# Substitutions in a nanobody against gluconokinase

The target is gluconokinase from Nitrospira, an enzyme that phosphorylates gluconate. The site spans a short strand and nearby helices and loops, mixing charged and hydrophobic surfaces.

Target sequence: MVILLMGIAGAGKTTIGRQLAAALGWPFCDGDAYHSPANIDKLSRGIPLTDEDRGPWLARIHAAIREWVTRRESVVLACSVLKASYRRAVLDGHRDQVRIVYLKADRRLLQQRLAQRTGHFMGEALLASQCEILEEPADALVVDAGEPATAIVGQIRAALDV

Starting nanobody: QVQLVESGGGLVQPGGSLRLSCAASGFTFISYAMNWVRQPPGKGLEWVSGISRLEFDDTYADSVEGRFTIIRDNDKKMVYLQMTSLKTEDTAVYYCAREPLYTAPGVLASLSVEGQGTQVTVSS

This is the structural model for those sequences.
């Protein structure tokens, strides 16, 4: 089983992902680690990615999910996959083995978290861009990202019976 | 050559505050989640806090939650640890560390400590 944590930047995908993986005894994987060198170069210069730029990234995540499913490995994966088309690309052929969890957060909470964690107030442009492209999933477990991490982890475990 | 240079440690009284800094060079900084670990006198390494690559998700050990804040500046390639309400048990050498792509359960086992660290001493 793969548990896919999705949400906008600042929603706590890594925080919740690490705690959930630790509680389950599963590995944790950050989907941002699968970006191509070209994408890393753009992101390091503050240049937004296009959908064409995301293609290789989504394909590498799909290949990782396929490998885990084939080997019967259980993994917690953090990946924003904000559009439905991105989710279809990474899940293609493996939807039954993946559980989507949407960390839903108030925009003001996200703004506060991003400002607090950066040395500069760069998070507003990132947040605005992600809010614009977000297509909320219909087939996900929705959790309130404003709740304490321990409560969110408990809710996920109970709902997914893990 | 990867370099992580920690600074900002010192002697402080209980209840005091310090801000640690970590200057990173020699690698693609945004490709790594970053962590603080510490080594108390005569003890092994303890994980303190971590922050994600691009989305700034922070995590904390129970012993420091609510008192410490991890901060990441990708433009300056810096990681900070803002420490408040310091206790004598916070006395340690503090290191920043890079996190690999795939972490086994237990973040500490996956970390690579590269720098010399910075000494924090909390004493009356």
């Amino acid at each position: 089983m793969v548990i896919l944590l999705m949400g906008i930047a600042g929603a706590g995908k890594t925080t919740i992902g690490r705690q959930l993986a630790a509680a389950l005894g599963w590995p944790f994987c950050d989907g941002d680690a699968y970006h191509s060198p070209a994408n890393i170069d753009k992101l390091s210069r503050g240049i937004p990615l296009t959908d064409e730029d995301r293609g290789p990234w989504l394909a590498r995540i799909h290949a990782a999910i396929r490998e885990w499913v084939t080997r019967r490995e259980s993994v917690v994966l953090a990946c924003s996959v904000l559009k439905a088309s991105y989710r279809r690309a990474v899940l293609d052929g493996h939807r039954d083995q993946v559980r989507i969890v949407y960390l839903k957060a108030d925009r003001r909470l996200l703004q506060q978290r991003l400002a607090q964690r950066t040395g500069h107030f760069m998070g507003e442009a990132l947040l605005a861009s992600q809010c614009e492209i977000l297509e909320e999933p219909a087939d996900a477990l929705v959790v309130d990202a404003g709740e304490p991490a321990t409560a969110i982890v408990g809710q996920i475990r109970a709902a997914l019976d893990v | 050559q990867v370099q992580l240079v920690e600074s900002g440690g010192g002697l402080v009284q209980p209840g005091g505050s310090l801000r640690l800094s970590c200057a990173a060079s020699g690698f693609t900084f945004i490709s790594y989640a970053m962590n603080w670990v510490r080594q108390p006198p005569g003890k092994g390494l303890e994980w303190v806090s971590g922050i994600s690559r691009l989305e700034f998700d922070d995590t904390y050990a129970d012993s420091v939650e609510g008192r410490f804040t991890i901060i990441r500046d990708n433009d300056k390639k810096m990681v900070y640890l803002q420490m408040t309400s310091l206790k004598t048990e916070d006395t340690a050498v503090y290191y920043c560390a890079r996190e690999p792509l795939y972490t086994a359960p237990g973040v500490l086992a996956s970390l690579s400590v590269e720098g010399q660290g910075t000494q924090v001493t909390v004493s009356s």

Numbering is sequential along each chain and follows no antibody scheme. Every structure and outcome here is computed, not measured. Each step modifies the baseline, the best design so far.

## L54K/V107Q

Problem: Where does L54K/V107Q stand against the baseline in predicted binding?

Solution: Behind it, with no reliable pose. In the baseline, binder Leu54 rests against target Asp32, and binder Val107 grazes target Arg18. Lysine might pair with that aspartate, but nearby target Lys13 could repel it. Either substitution may be responsible.

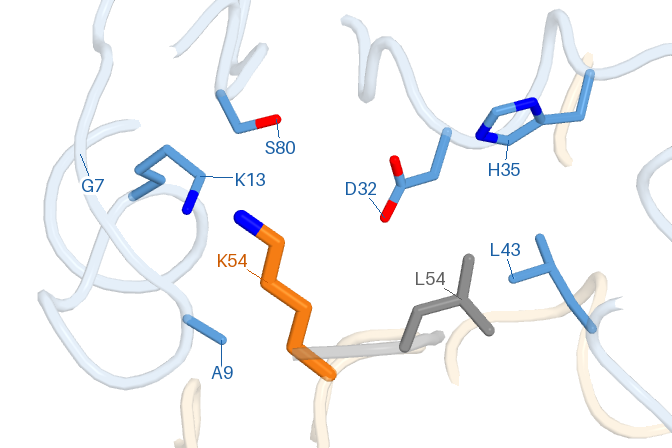
L54K overlaid on the baseline pose, with the old side chain gray, the new one orange, and target residues including Lys13 and Asp32 blue. Dashes in these pictures mark polar contacts in a single prediction; only those that persist from model to model count as bonds in the text.

## S31Y

Problem: Is S31Y likely to make the binder stickier?

Solution: No, it is predicted to be less sticky. Binder Ser31 only brushes target Ile40, and the variant cannot be placed with confidence. Perhaps this edge lacks room for an aromatic ring.

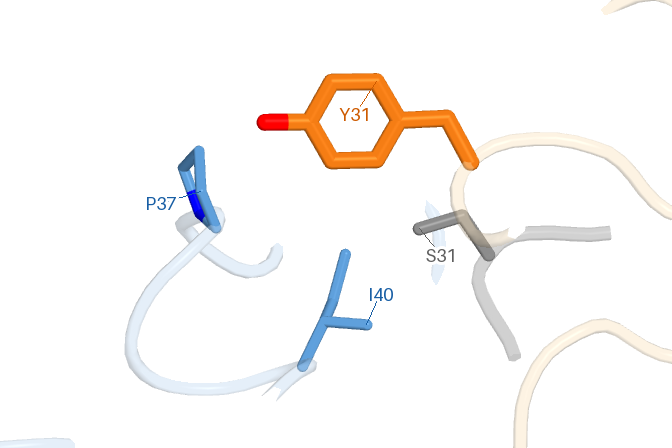
S31Y beside target Pro37 and Ile40.

## R53F/E99Q

Problem: Would R53F/E99Q be preferred for engaging the target?

Solution: No, the baseline is predicted to bind better. Its Arg53 forms a salt bridge with target Asp30, and its Glu99 another with target Arg18. Neutral replacements can make neither, which may explain why no dependable pose emerges.

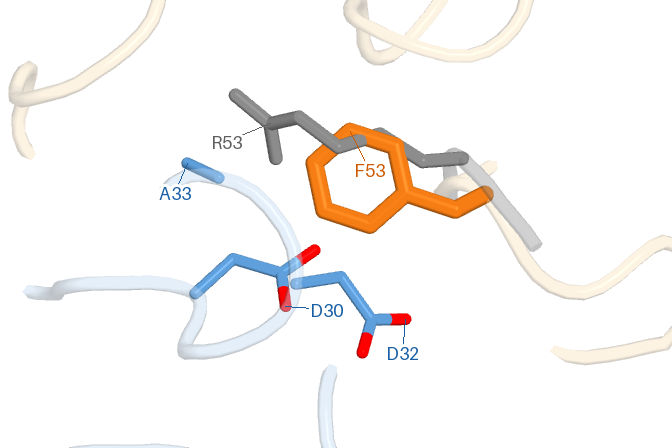
R53F overlaid on the baseline pose, near target Asp30, Asp32 and Ala33.

## I30L/R53K/F56Y

Problem: Is I30L/R53K/F56Y likely to harm binding?

Solution: Yes, harm is predicted. Binder Ile30 lies against target Ile40, Leu43 and Ser44, binder Arg53 pairs with target Asp30, and binder Phe56 meets target Arg117 and Thr118. These conservative substitutions leave the pose uncertain, suggesting that shape matters at one or more of these positions.

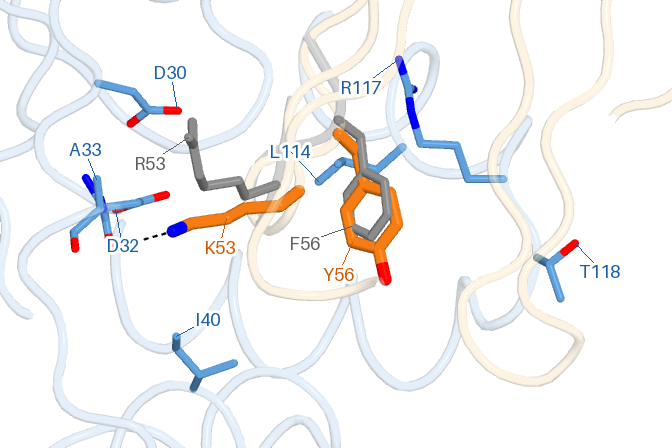
F56Y and R53K with target Asp30, Asp32, Arg117 and Thr118.

## T103I

Problem: True or false: with T103I, predicted binding falls below the baseline's.

Solution: False; it improves, and T103I is carried forward. Binder residue 103 keeps its backbone-to-backbone hydrogen bond with target Phe28 and trades a second hydrogen bond for packing against that residue. Hydrophobic contact plausibly pays for the trade, although binder Glu55 also loses its salt bridge to target Lys13.

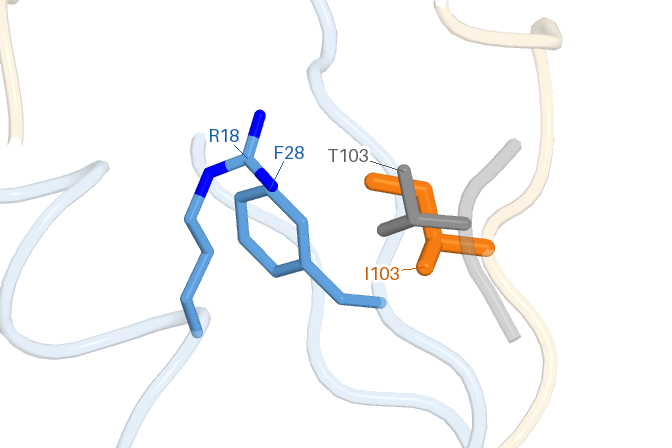
T103I beside target Arg18 and Phe28.

## E55S/E99W/Y102T

Problem: Where does E55S/E99W/Y102T rank in predicted binding?

Solution: Far behind the baseline, without a trustworthy pose. Binder Glu55 has little contact to lose. However, tryptophan cannot reproduce binder Glu99's salt bridge to target Arg18. Threonine is also probably too short to replace binder Tyr102, which touches target Pro27 and Trp68 and hydrogen-bonds to target Glu73.

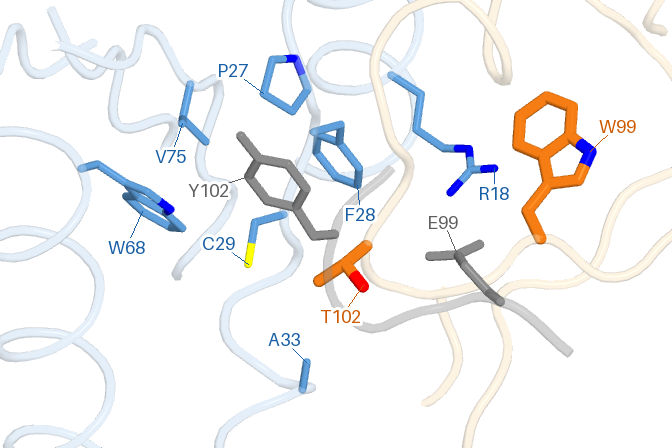
Y102T and E99W with target Arg18, Pro27 and Trp68.

## R53M/Y102I/I103G

Problem: Should we expect a stickier binder from R53M/Y102I/I103G?

Solution: No, expect a less sticky one. Binder Met53 still touches target Asp30 but cannot form the salt bridge. Binder Ile102 keeps target Trp68 while losing target Pro27 and Glu73, and binder Gly103 gives up both packing and hydrogen bonding with target Phe28. Any of these losses could contribute.

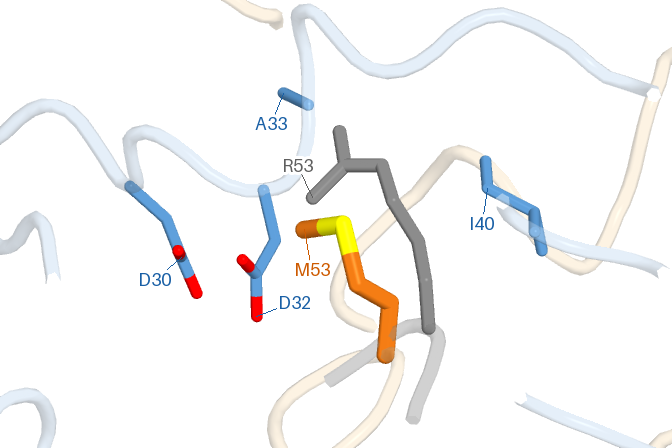
R53M among target Asp30, Asp32, Ala33 and Ile40.

## R53M/F56Y

Problem: Would R53M/F56Y be preferred over the baseline?

Solution: No, modelled binding favors the baseline. Binder Met53 again forfeits the salt bridge to target Asp30. Binder Tyr56 keeps the backbone hydrogen bond to target Arg117 but leaves target Ala9 and Leu114 for His120. Lost charge pairing is a plausible cause, though it is not isolated.

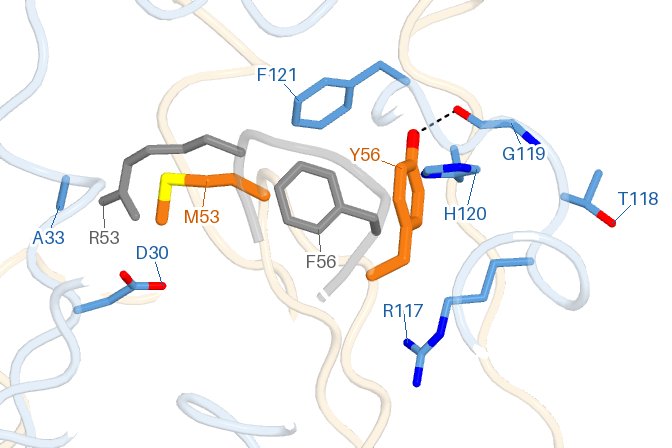
F56Y and R53M with target Asp30, Arg117 and His120.

## T28F/A104E/P105M

Problem: Is T28F/A104E/P105M likely to be harmful?

Solution: Yes, predicted binding suffers greatly, and no convincing pose remains. In the baseline, binder Thr28 and Ala104 merely skim the target, whereas binder Pro105 nestles against target Gly25, Trp26 and Pro27. Losing proline is a natural suspect, but all three change together.

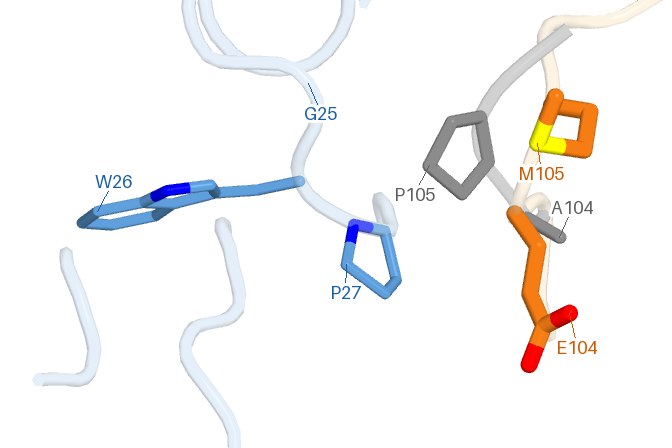
P105M and A104E beside target Gly25, Trp26 and Pro27.

## L101V/I103T/G106N

Problem: True or false: L101V/I103T/G106N is predicted to bind less well than the baseline.

Solution: False; it is predicted to bind better and becomes the baseline. Binder Val101 contacts target Ala33 and Tyr34, just as leucine does. The restored binder Thr103 keeps the backbone bond to target Phe28 without the packing, and binder position 106 has no lasting contact before or after. Binder Glu55 regains its bridge to target Lys13, but the contacts do not clearly explain the gain.

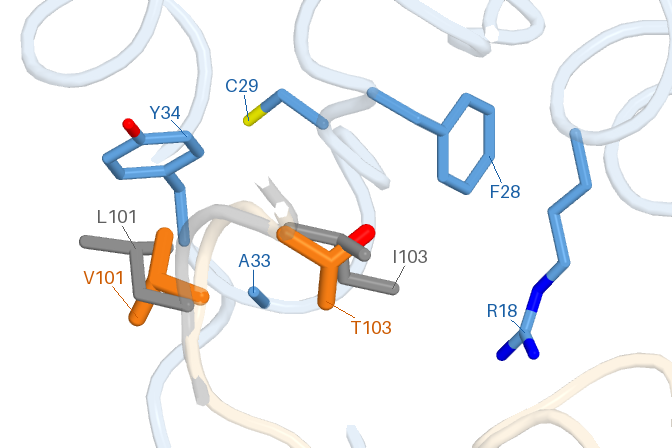
L101V and I103T with target Phe28, Ala33 and Tyr34.

## F56Y/Y102I/T103Q

Problem: Where does F56Y/Y102I/T103Q stand in computed binding?

Solution: Behind the baseline. Binder residue 56 shifts from target Arg117 and Thr118 to Ala9 and Leu114, while binder Glu55 loses its bridge to target Lys13. Binder Ile102 and Gln103 preserve the existing contacts, and the glutamine adds packing on target Phe28. Tyrosine's hydroxyl may be unwelcome, but it is never tested alone.

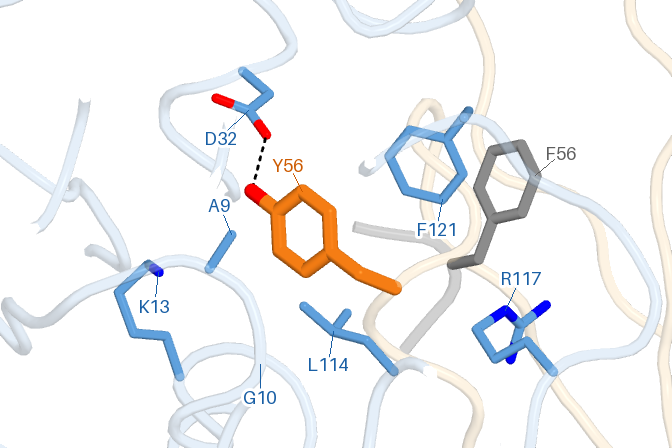
F56Y near target Ala9, Lys13, Leu114 and Arg117.

## Y102I/V107I

Problem: Is Y102I/V107I likely to make the binder stickier?

Solution: Yes, it is predicted to be stickier, and both substitutions stay. Binder Ile102 retains tyrosine's contacts with target Cys29 and Trp68, so an aliphatic side chain seems sufficient there. Binder Ile107, like valine, scarcely reaches target Arg18. The benefit may be indirect, since binder Phe56 gains target Ala9 and Leu114, and binder Thr59 gains target Thr14.

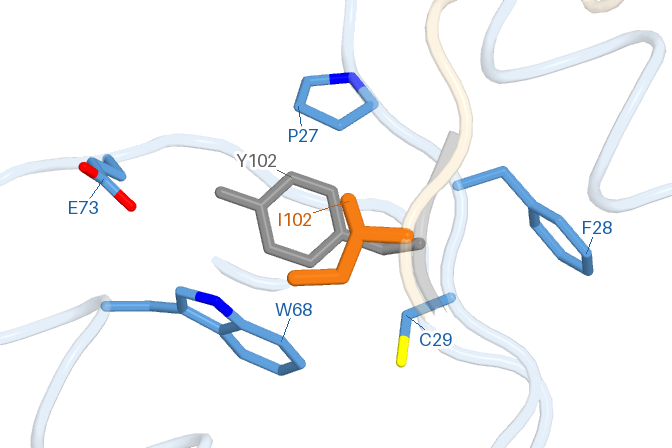
Y102I beside target Cys29, Trp68 and Glu73.

## I51L/S52T/E55G

Problem: Would I51L/S52T/E55G be preferred for engaging the target?

Solution: Yes, it is predicted to bind better and replaces the baseline. Binder Ser52 hardly touches target Asp30, whereas threonine, with its extra methyl, settles against target Thr14. Binder Gly55 keeps the backbone hydrogen bond to target Arg117, and binder Leu51 stays peripheral. Glycine's flexibility may help binder Phe56 add its contact with target Thr118, though credit cannot be divided.

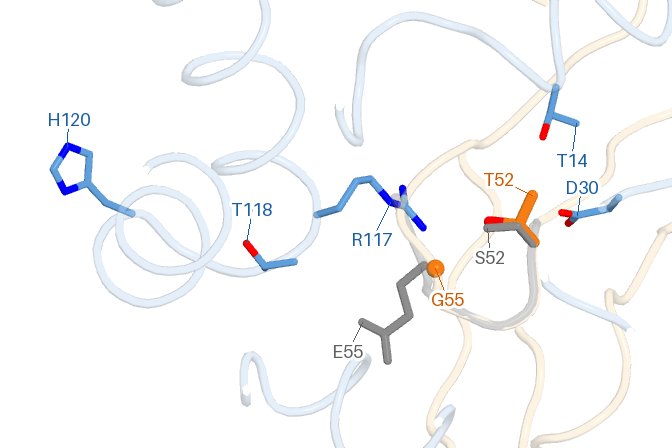
E55G and S52T with target Thr14, Arg117 and Thr118.

## S31F/I107Y

Problem: Is S31F/I107Y likely to harm binding?

Solution: Yes, the predicted harm is large. Light touches become fuller contacts: binder Phe31 presses on target Pro37, and binder Tyr107 packs against and hydrogen-bonds to target Arg18. Yet binder Thr28 loses target Pro37, binder Phe56 loses target Thr118, and binder Ile70 loses its backbone bond to target Arg117. The added bulk may disturb the wider fit.

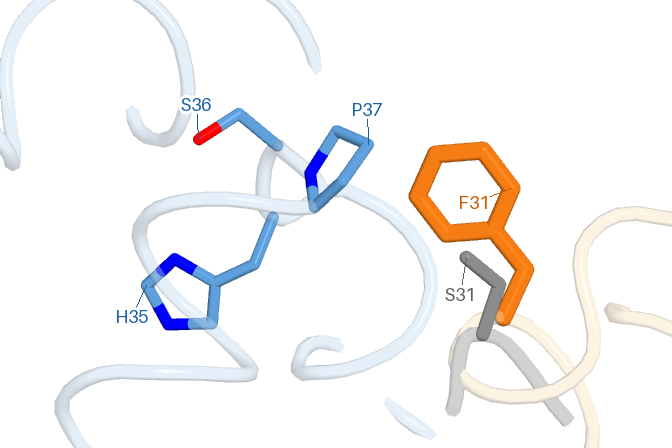
S31F beside target His35, Ser36 and Pro37.

## P105M

Problem: True or false: with P105M, the binder no longer matches the baseline in predicted binding.

Solution: True, by a wide margin. Binder Pro105 fits against target Gly25 and Trp26, while methionine keeps only the glycine contact. Proline's ring probably supplies both a compact packing surface and a constraint on the binder's loop.

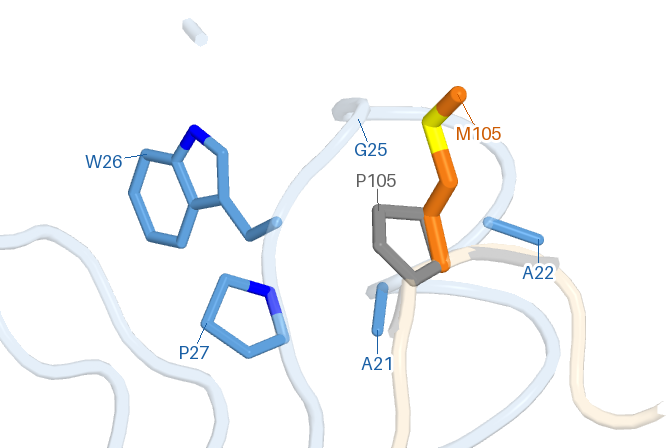
P105M near target Ala22, Gly25 and Trp26.

## What this target wants

The best design carries I51L/S52T/E55G/L101V/Y102I/G106N/V107I. It is predicted to bind far better than the start, with a confidently modelled interface.

Final sequence: QVQLVESGGGLVQPGGSLRLSCAASGFTFISYAMNWVRQPPGKGLEWVSGLTRLGFDDTYADSVEGRFTIIRDNDKKMVYLQMTSLKTEDTAVYYCAREPVITAPNILASLSVEGQGTQVTVSS

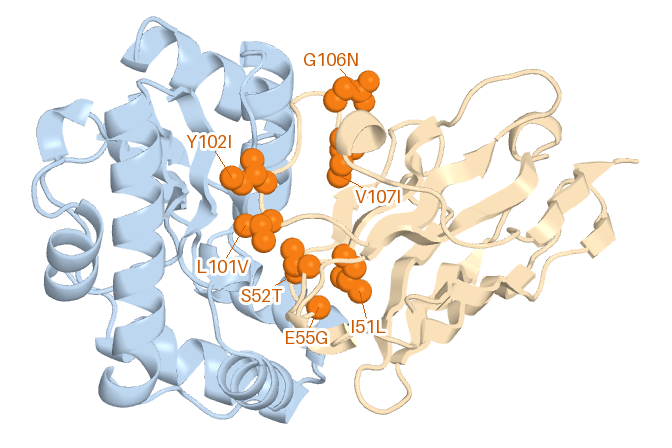
The final complex, with the target pale blue, the binder pale orange, and side chains that differ from the start as orange spheres.

The predictions favor complementary charges: binder Arg53, Asp58, Asp75 and Glu99 pair with target Asp30, Arg117, Arg45 and Arg18, respectively. They also favor well-fitted hydrophobic side chains, with binder Phe56 against target Ala9, Leu114 and Leu126, binder Val101 against target Ala33 and Tyr34, and binder Ile102 against target Cys29 and Trp68. Binder Pro105, against target Gly25 and Trp26, has the strongest individual support.

Binder position 103 needs, it appears, its backbone bond to target Phe28. Isoleucine beats threonine there when tested alone, although the best design has threonine. Binder Thr52 and Gly55 are favored as part of a group.

The predictions argue against replacing binder Pro105 or placing an aromatic ring at binder position 31. With less certainty, because these substitutions always come with others, they also discourage neutralizing binder Arg53 or Glu99 and putting tyrosine at binder position 56.